Antibody Fv designs against the rhodanese domain of dual specificity protein phosphatase 1

The target was the rhodanese domain of human dual specificity protein phosphatase 1: RAAQCLLLDCRSFFAFNAGHIAGSVNVRFSTIVRRRAKGAMGLEHIVPNAELRGRLLAGAYHAVVLLDERSAALDGAKRDGTLALAAGALCREARAAQVFFLKGGYEAFSASCPELCS

Starting Fv (heavy and light residues prefixed H: and L:, target residues unprefixed, each chain numbered sequentially): VH: EVQLVQSGAEVKKPGASVKVSCKASGYTFTSYLIHWVRQAPGQGLEWIGYIGLRSLRATYRRKFQGRVTMTADTSTSTVYMELSSLRSEDTAVYYCARSDLMPVPGLEFDYWGQGTLVTVSS VL: DVQVTQSPSSLSASVGDRVTITCRSSQSLRSNPIFSSLSWYLHKPGKAPQLLIYEVSKRASGVPDRFSGSGSGTDFTLTISSLQPEDFATYYCQQMSIFSSTFGQGTKVEIK

Structure prediction before any mutation:
């Protein structure tokens, strides 16, 4: 069911507010959180909304799709960037979730499907 | 070199179960999905479902829901598909195939196992 | 579930012929672009299927340029510009998504 998919936008707050896929949720990390985590970000930083996080941990979402601005592959994304850290946190703490990655990021999606963007 | 090596042919009676294995090598096992596809004699390809090797969560075609179980052993890079309550129409060659775990749109099957013949007869 | 229909079910052709196979999806790929893609496979008896085309028109690694894919929406085409002896096989289109996958019924390409 399409309604059981969570889209996580790992771009900056500015980029997200300038335009994003409708229904997506912005993931943001502070510099302090990054340093304290030593690369092991917690799910509460990825998904701060407790109700949404609870649904995610319970396996309520069939799929979680991560995206950034333009990465063509996860292994090509910056290692200490928000995308890589979010993927790590999901794999460690939300193991029931099937995690996917939007090929080409917001740039490719918005060029192809502007009608689905806000 | 990427390889998917499946277990050998099986002969089963109706009502039994079969468990087919698919051992992966030559790549990072947890970075891909493993799909299962079958082909009955004289028929086309039929997708059964997939298992994510990071999440260990499976997704099944509705037709097979309740009869199929996919599991994996990451220590041996092996995926298993178990099909229960076998019927004569389950006679088919069963293939495993991989797709990249993350990218969407995508999920094309770039490498396939050699196939496992499962025969269901009384 | 998305249904996928191929045409024709079989055809006879000679080496050097241009071959066209069509695939129609019951749902447009544009209605769920994050989740849907279309691929083509070649399958010979006794061998595993082989990926030819992914994402409608992208040629898989090692696939000769005589193979091309095109289409959009619900209608898609695989073209073999000049059939070679190794191309006699059954061809399958596949619609796939995060949630499910459906193969067409296949098109058998036979030597005339």
């Amino acid at each position: 069911r399409a309604a059981q998919c969570l889209l996580l936008d790992c771009r900056s707050f500015f980029a997200f507010n300038a335009g994003h896929i409708a229904g997506s949720v912005n993931v943001r990390f502070s510099t302090i959180v990054r340093r304290r985590a030593k690369g092991a970000m917690g799910l509460e930083h990825i998904v701060p909304n407790a109700e949404l996080r609870g649904r995610l941990l319970a396996g309520a979402y069939h799929a979680v799709v991560l995206l950034d601005e333009r990465s063509a592959a996860l292994d090509g994304a910056k290692r200490d960037g928000t995308l890589a850290l979010a993927a790590g946190a999901l794999c460690r703490e939300a193991r029931a979730a099937q995690v996917f990655f939007l090929k080409g990021g917001y740039e490719a999606f918005s060029a192809s499907c502007p009608e689905l963007c806000s | 070199e990427v390889q998917l090596v499946q277990s050998g042919a099986e002969v089963k009676k109706p009502g039994a179960s079969v468990k087919v294995s698919c051992k992966a090598s030559g790549y990072t096992f947890t970075s891909y999905l493993i799909h299962w596809v079958r082909q009955a004699p004289g028929q086309g390809l039929e997708w059964i479902g997939y298992i994510g090797l990071r999440s260990l969560r499976a997704t099944y075609r509705r037709k097979f829901q309740g009869r199929v179980t996919m599991t994996a052993d990451t220590s041996t890079s092996t995926v298993y598909m178990e099909l229960s309550s076998l019927r004569s129409e389950d006679t088919a060659v069963y293939y495993c195939a991989r797709s990249d775990l993350m990218p969407v749109p995508g999920l094309e099957f770039d490498y396939w196992g050699q196939g496992t013949l499962v025969t269901v007869s009384s | 579930d998305v249904q996928v229909t191929q045409s024709p079910s079989s055809l006879s052709a000679s080496v050097g012929d241009r071959v066209t196979i069509t695939c129609r999806s019951s749902q447009s790929l544009r209605s769920n672009p994050i989740f849907s893609s279309l691929s083509w496979y070649l399958h010979k008896p006794g061998k595993a299927p082989q990926l030819l085309i992914y994402e409608v028109s992208k040629r898989a690694s090692g696939v000769p340029d005589r193979f091309s894919g095109s289409g959009s929406g619900t209608d898609f085409t695989l073209t073999i510009s000049s059939l070679q002896p190794e191309d006699f096989a059954t061809y399958y289109c596949q619609q796939m998504s995060i949630f499910s996958s459906t193969f067409g019924q296949g098109t058998k390409v036979e030597i005339k």

All structures and binding outcomes here were predicted by computation, and nothing was measured.

Round 1. H:S31D/H:P103F was predicted to bind more tightly than the starting Fv and became the current lead. In CDR-H3, H:P103 had rested only against target K103, whereas phenylalanine reached the S71–L74 loop as well as F101, L102 and K103. H:M102 lost contact with F100, and H:P105 lost its backbone hydrogen bond to K103. Neither residue at H:31 in CDR-H1 engaged the target steadily. The larger ring plausibly buried surface that proline could not reach, although the mutations were not tested separately.

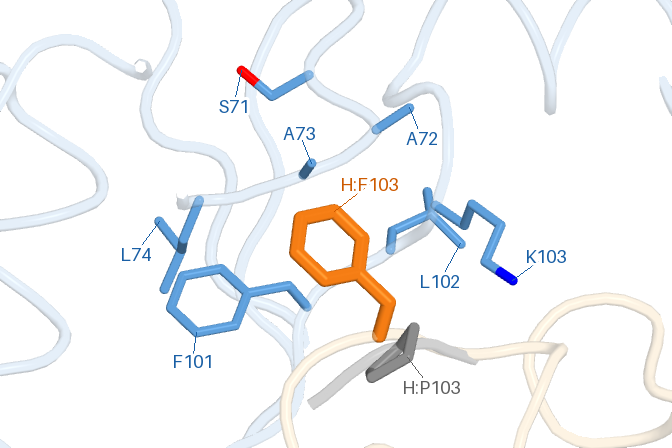
H:P103F beside target S71–L74 and F101–K103, with the old side chain gray, the new one orange and target residues blue. Here and below, any dashes link polar atoms that lie close in one sampled model; some don't hold up in repeat predictions, and the text doesn't count them.

Round 2. H:R57L/H:M102L/L:I34L left predicted binding about the same, and the current lead stayed. In CDR-H2, H:L57 gave up arginine's hydrogen bond to the target Y61 backbone and lay against A96 and A97. H:L102 lost L74 but kept the backbone pairing with F101, while L:L34 in CDR-L1 lost I21 but still covered L7, L102 and F109. Leucine apparently preserved enough of the nonpolar contact.

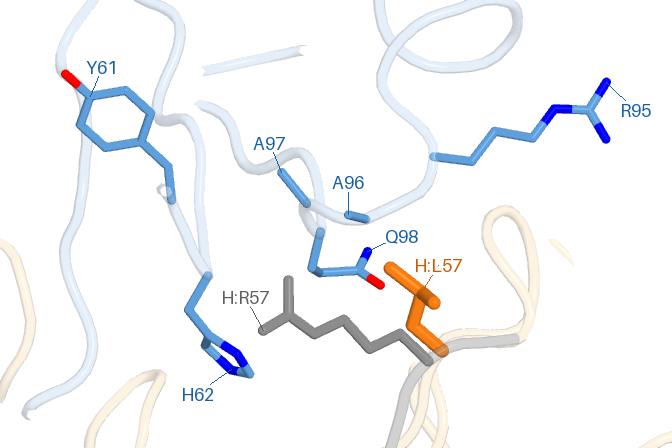
H:R57L with target Y61, H62 and R95–Q98.

Round 3. With H:R54F/H:R57W/H:G106Q, the Fv was predicted to bind far more weakly. H:F54 in CDR-H2 extended from target C91 to L74, A87 and F101, H:W57 lost the bond to Y61, and H:Q106 only grazed K103, as glycine had. The binding orientation changed, separating H:M102 from L74 and H:F103 from F101. The new ring at H:54 may have competed with CDR-H3 for the same surface.

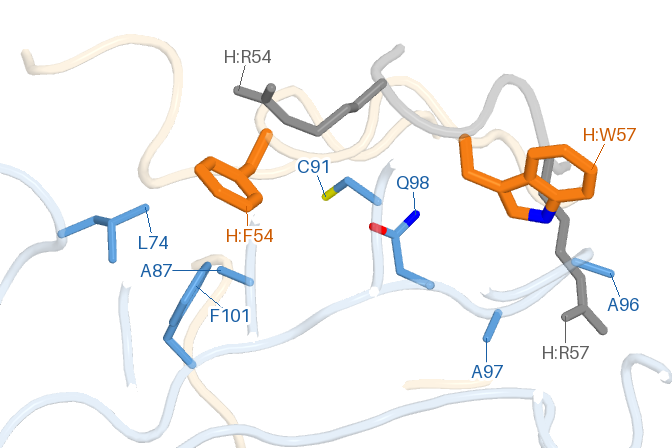
H:R54F/H:R57W with target L74, A87, C91, A96–Q98 and F101.

Round 4. H:G52N/H:M102G/H:G106Y was predicted to bind more weakly than the current lead. H:N52 in CDR-H2 added hydrogen bonds to target Q98 and the V99 backbone, but H:G102 lost methionine's contacts with L74 and F101, including the backbone pairing. H:Y106 merely brushed C113. Glycine at H:102 may have left the loop too flexible to stay aligned with the target strand.

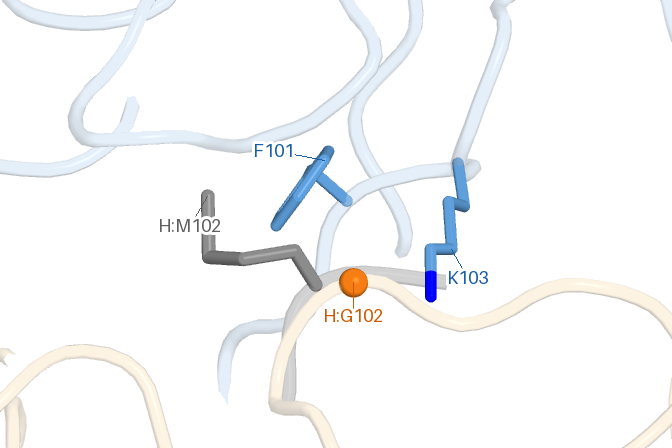
H:M102G near target F101 and K103, with the previous binder superimposed on the new pose.

Round 5. A large drop in predicted binding followed H:Y50R/L:F99W. Previously, H:Y50 in CDR-H2 had leaned on target Q98, and L:F99 in CDR-L3 on H62. The mutant could not be placed reliably on the target, so there were no contacts to show whether the added charge or the bigger ring was responsible.

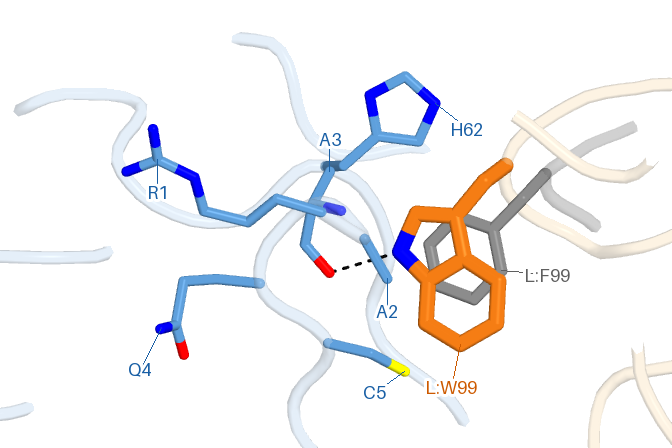
L:F99W with target R1–C5 and H62.

Round 6. H:L101F/H:M102V/H:L107V, all in CDR-H3, was predicted to bind slightly more weakly. H:V102 kept its pairing with target F101 but no longer reached L74, H:V107 lost F100, and H:F101 remained as marginal as the leucine it replaced. H:T59 and L:F99 also left H62. The shorter valines probably covered the strand less fully.

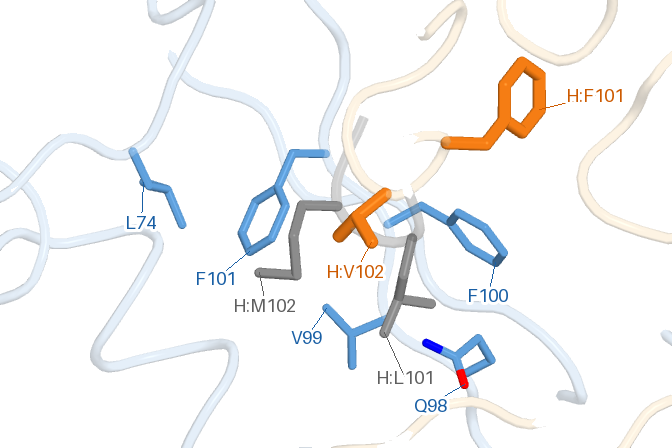
H:L101F/H:M102V with target L74 and Q98–F101.

Round 7. H:R57F/H:M102Y/L:R30T made no appreciable difference to predicted binding and was not kept. H:F57 retained target A96 and the backbone bond to Q98 but lost Y61. H:Y102 exchanged L74 for F100 while staying paired with F101. In CDR-L1, L:T30 lost arginine's salt bridge to E115 and its hydrogen bond to the S112 backbone. Gains elsewhere, including L:N32 against L116, may have compensated.

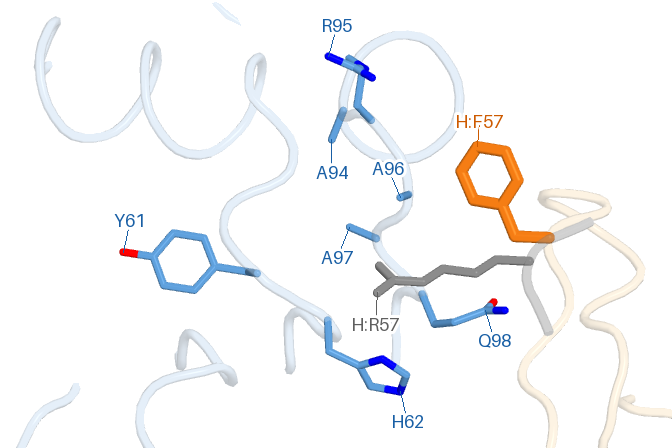
H:R57F with target Y61, H62 and A94–Q98.

Round 8. H:R54S/H:S55T/L:I98L was predicted to bind slightly more tightly and became the current lead. H:T55 kept serine's hydrogen bond to target Q98, added one to the A97 backbone, and took over the helix residue C91 as H:S54 withdrew. Threonine's hydroxyl and methyl seemed to suit this mixed surface. In CDR-L3, however, L:L98 lost isoleucine's contacts with H62 and F100, while H:D31 gained a salt bridge to R79. The small net gain could not be assigned to one mutation.

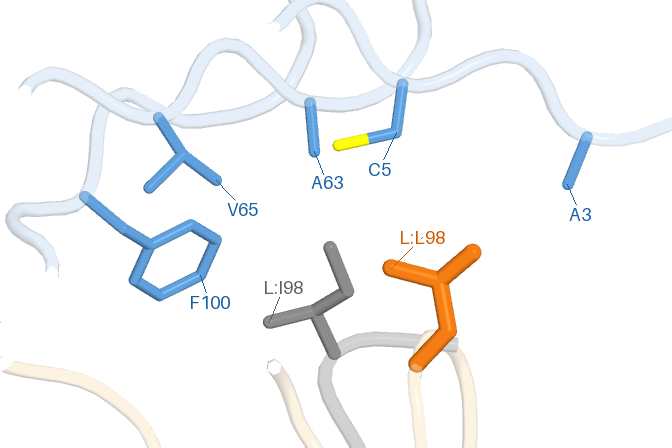
L:I98L with target A3, C5, A63, V65 and F100.

Round 9. The H:T55G/H:M102L/H:F103A variant was predicted to bind more weakly. H:G55 lost target C91 and the hydrogen bonds to A97 and Q98. H:A103 touched only K103, leaving A72–L74 and F101, and H:L102 kept just its backbone pairing. Because H:M102L had been tolerated in round 2, the truncations at H:55 and H:103 were the likelier causes.

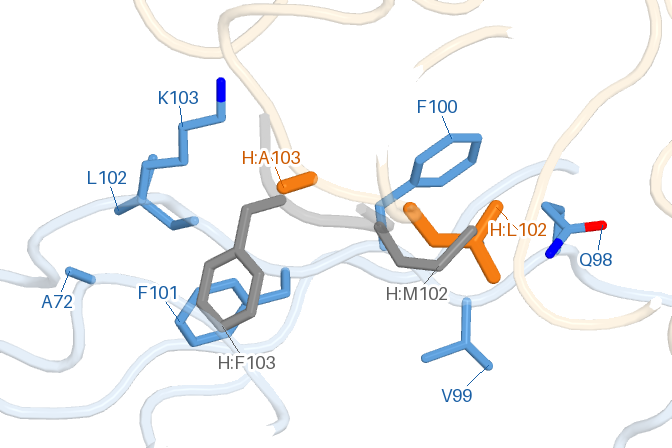
H:M102L/H:F103A with target A72 and Q98–K103.

Round 10. Predicted binding was essentially unchanged by H:I51Y/H:G52Q, so the current lead stood. H:Q52 reached target Q98 and hydrogen-bonded to the V99 backbone, where glycine had hardly made contact, and H:51 stayed out of the interface. The H:D31 salt bridge to R79 and the L:F35 contact with C5 disappeared, possibly cancelling the gains.

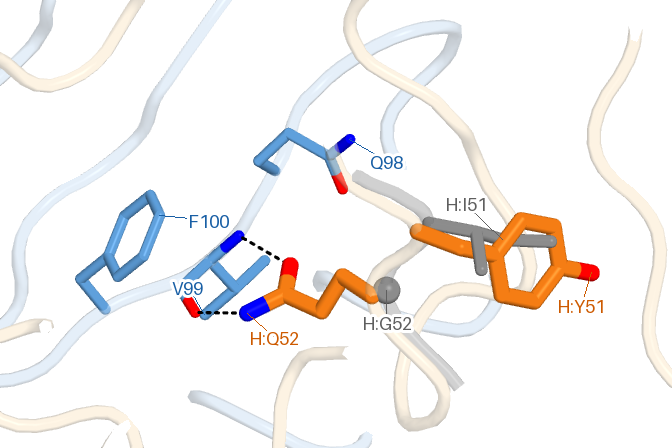
H:I51Y/H:G52Q with target Q98, V99 and F100.

Round 11. H:D31Q/H:M102F was predicted to bind more weakly. Neutral H:Q31 could not keep the salt bridge to target R79. H:F102 stayed paired with F101 and added L74, but H:P105 lost its bond to K103 and H:Y50 left Q98. Since an aromatic residue at H:102 had been tolerated in round 7, the lost charge may have mattered, though it was not isolated.

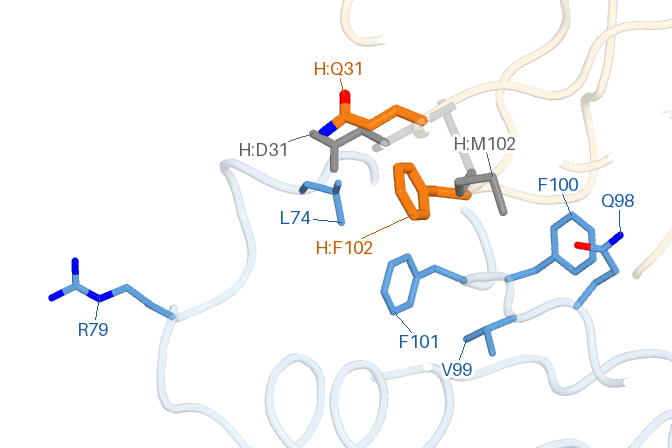
H:D31Q/H:M102F with target L74, R79 and Q98–F101.

Round 12. H:L101S/H:E108Y/H:F109S was predicted to bind more tightly and was carried forward as the current lead. None of these CDR-H3 positions had a stable contact with the target before or after, so direct contacts did not explain the result. Nearby, H:D100 gained a salt bridge to target K103. A change in loop shape, or removal of the negative charge at H:108, may have helped position that aspartate.

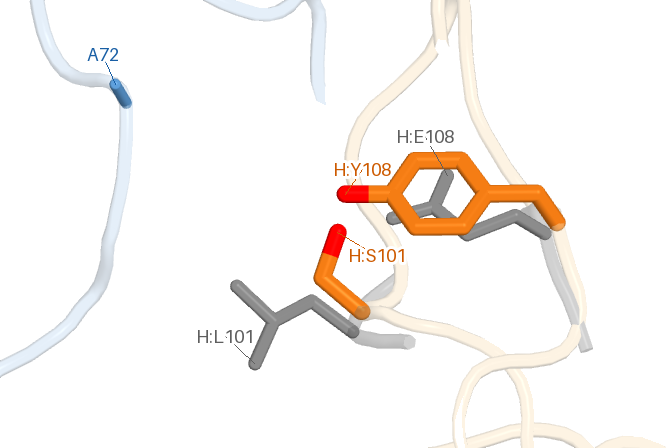
H:L101S/H:E108Y with target A72.

Round 13. With L:R30N/L:P33W, the Fv was predicted to bind far more weakly. L:R30 had bonded to target E115 and the S112 backbone, and L:P33 had nestled against C113 and L116. Neither replacement held any lasting contact, and the H:D100 salt bridge to K103 also broke. Losing the arginine had been tolerated in round 7, which suggested, without proving, that tryptophan fitted poorly in place of the compact proline.

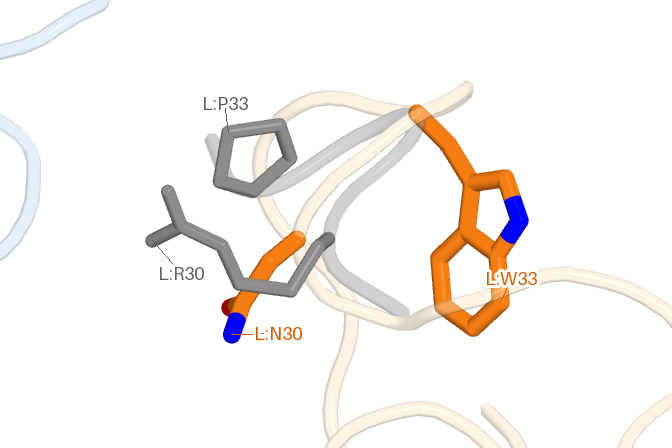
L:R30N/L:P33W with the previous binder superimposed on the new pose and no target residue within drawing range.

Round 14. H:R57Y/H:D100S/L:F99M was predicted to bind more weakly than the current lead. H:Y57 stayed against target R95 and A96, but H:S100 lost the salt bridge to K103, and L:M99 kept only H62 of the A3, H62 and A63 patch that phenylalanine had covered. L:R30 also lost its bonds to S112 and E115. Both the missing charge and the missing ring could have contributed.

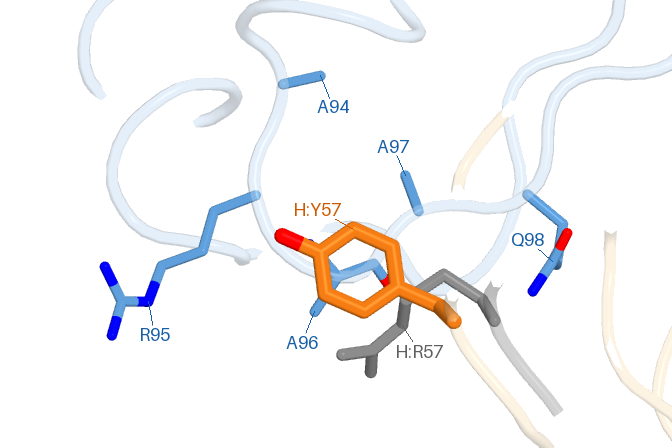
H:R57Y with target A94–Q98.

Round 15. Predicted binding fell sharply with H:R57F/H:F103A/H:P105V. H:F57 spread along target R95–Q98, but H:A103 again lost A72–L74 and F101, and H:V105 lost the backbone bond to K103. The Fv moved, drawing H:M102 and H:V104 off F100. Removing both the ring and proline's constraint probably unseated CDR-H3, given that H:R57F had been tolerated earlier.

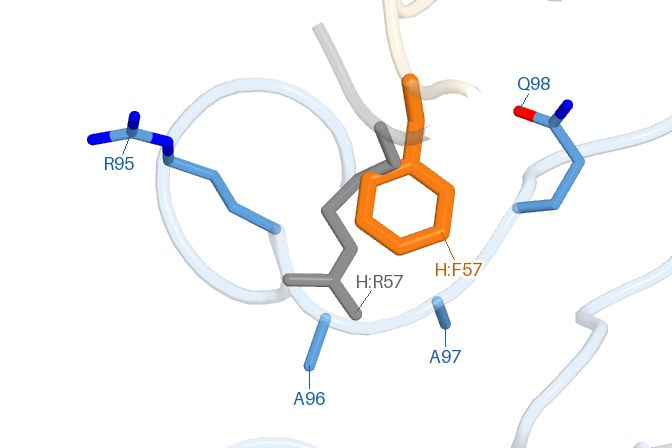
H:R57F with target R95–Q98.

Round 16. H:R57T/L:S36G was predicted to bind far more weakly. The shorter H:T57 engaged target A97 instead of R95 and A96, and the Fv settled differently, costing H:T55 its C91 contact and Q98 hydrogen bond, and H:D100 its salt bridge. L:36 had no stable contact in either form, though glycine could have loosened CDR-L1. The contacts did not reveal which mutation drove the movement.

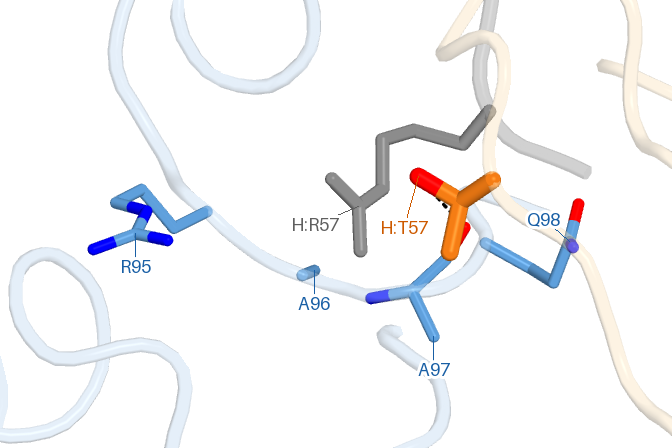
H:R57T with target R95–Q98.

Round 17. H:R57F/H:M102L/L:I34L was predicted to bind about as tightly as the current lead, which was retained. H:F57 moved from target R95 and A96 to lie against H62 and Q98. H:L102 lost F100 but kept the backbone pairing with F101, and L:L34 added L102 to L7 and F109. As in round 2, these positions seemed to accept other sizeable nonpolar side chains.

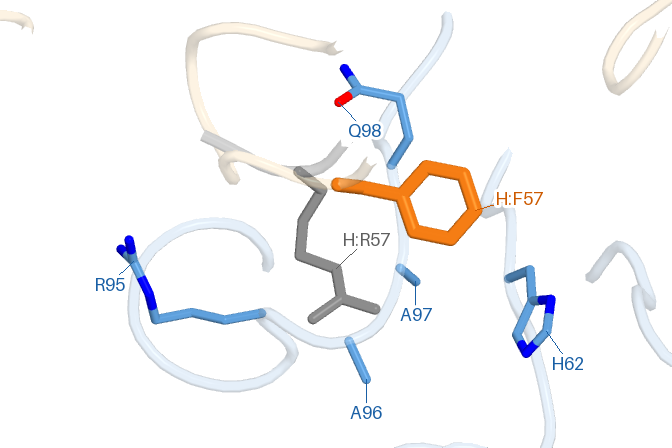
H:R57F with target H62 and R95–Q98.

Round 18. The H:T55G/H:R57F/H:M102L variant was predicted to bind far more weakly. H:G55 lost target C91 and Q98, and in the altered orientation H:F57 lay against Q98 and F100. H:L102 still touched F100 and F101 but lost its backbone pairing, and H:F103 left A72–L74. Round 17 had tolerated H:R57F/H:M102L, which pointed to H:T55 as an anchor, although that variant also carried L:I34L.

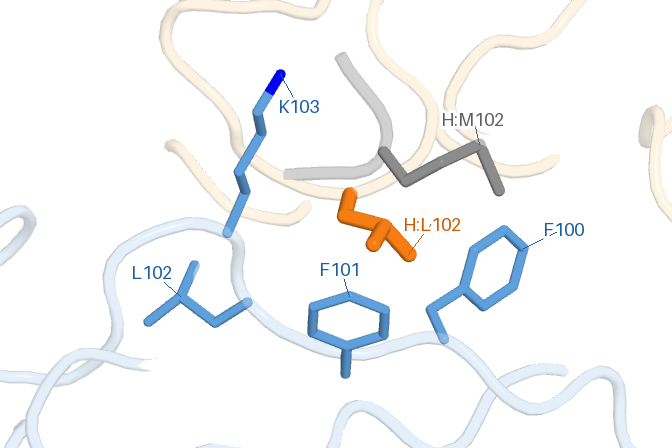
H:M102L near target F100–K103, with the previous binder superimposed on the new pose.

Round 19. H:P105D/L:P33W/L:F35R was predicted to bind more weakly. H:D105 lost the backbone bond to target K103 and formed no salt bridge in return. The Fv shifted so that L:W33 left C113 and L116 for C5–L7, I21 and V65, while L:R35 left C5 and only skimmed F109, C113 and L116. Tryptophan thus found a nonpolar patch, but the rearrangement appeared to cost heavy-chain contacts with C91, F100 and K103.

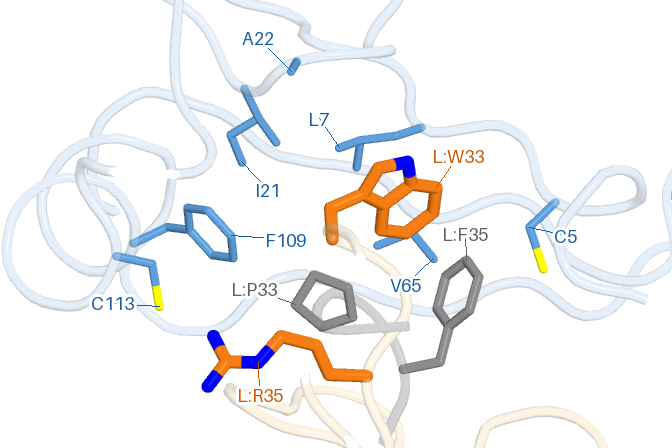
L:P33W/L:F35R near target C5, L7, I21, V65, F109 and C113, with the previous binder superimposed on the new pose.

The best design was the lead from round 12, which was predicted to bind far more tightly than the starting Fv and had a confidently modelled interface. It combined H:S31D/H:P103F, H:R54S/H:S55T/L:I98L and H:L101S/H:E108Y/H:F109S.

Final sequence: VH: EVQLVQSGAEVKKPGASVKVSCKASGYTFTDYLIHWVRQAPGQGLEWIGYIGLSTLRATYRRKFQGRVTMTADTSTSTVYMELSSLRSEDTAVYYCARSDSMFVPGLYSDYWGQGTLVTVSS VL: DVQVTQSPSSLSASVGDRVTITCRSSQSLRSNPIFSSLSWYLHKPGKAPQLLIYEVSKRASGVPDRFSGSGSGTDFTLTISSLQPEDFATYYCQQMSLFSSTFGQGTKVEIK

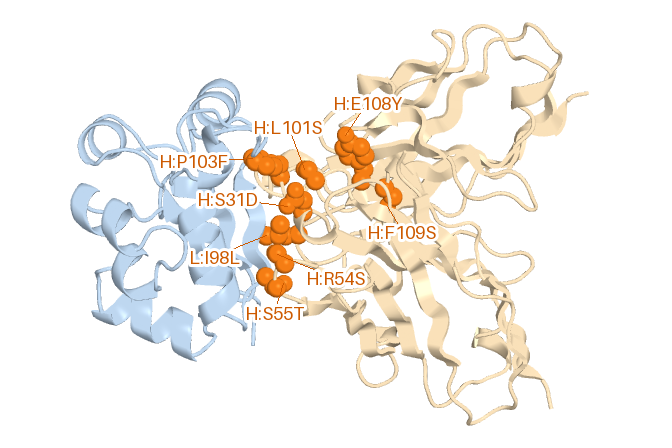
The final complex, with the target pale blue, the binder pale orange and side chains that differ from the start as orange spheres.

The predictions favored a binder built around the target's Q98–L102 strand and the adjoining K103. H:M102 and H:V104 paired with the backbone there, H:L107 covered F100, and the aromatic H:F103 spanned F101 and the A72–L74 loop. H:102 accepted leucine or tyrosine in some combinations, but no variant replacing its methionine improved predicted binding. The acidic H:D100 and L:E55 met the charge of K103. In CDR-H2, the models favored threonine at H:55 between C91 and Q98, while H:57 could be arginine, leucine or phenylalanine.

On the light chain, they favored compact L:P33 against C113 and L116, an aliphatic L:34 against L7 and F109, and phenylalanines at L:35 by C5 and L:99 by H62. They disfavored variants with glycine at H:55 or H:102, alanine at H:103, tryptophan at L:33, a replacement for H:P105, or bulky rings at both H:54 and H:57. Because every mutation came with others, these preferences remained inferences. New contacts alone were a poor guide: every variant that shifted the Fv on the target was predicted to bind more weakly, whatever it gained locally.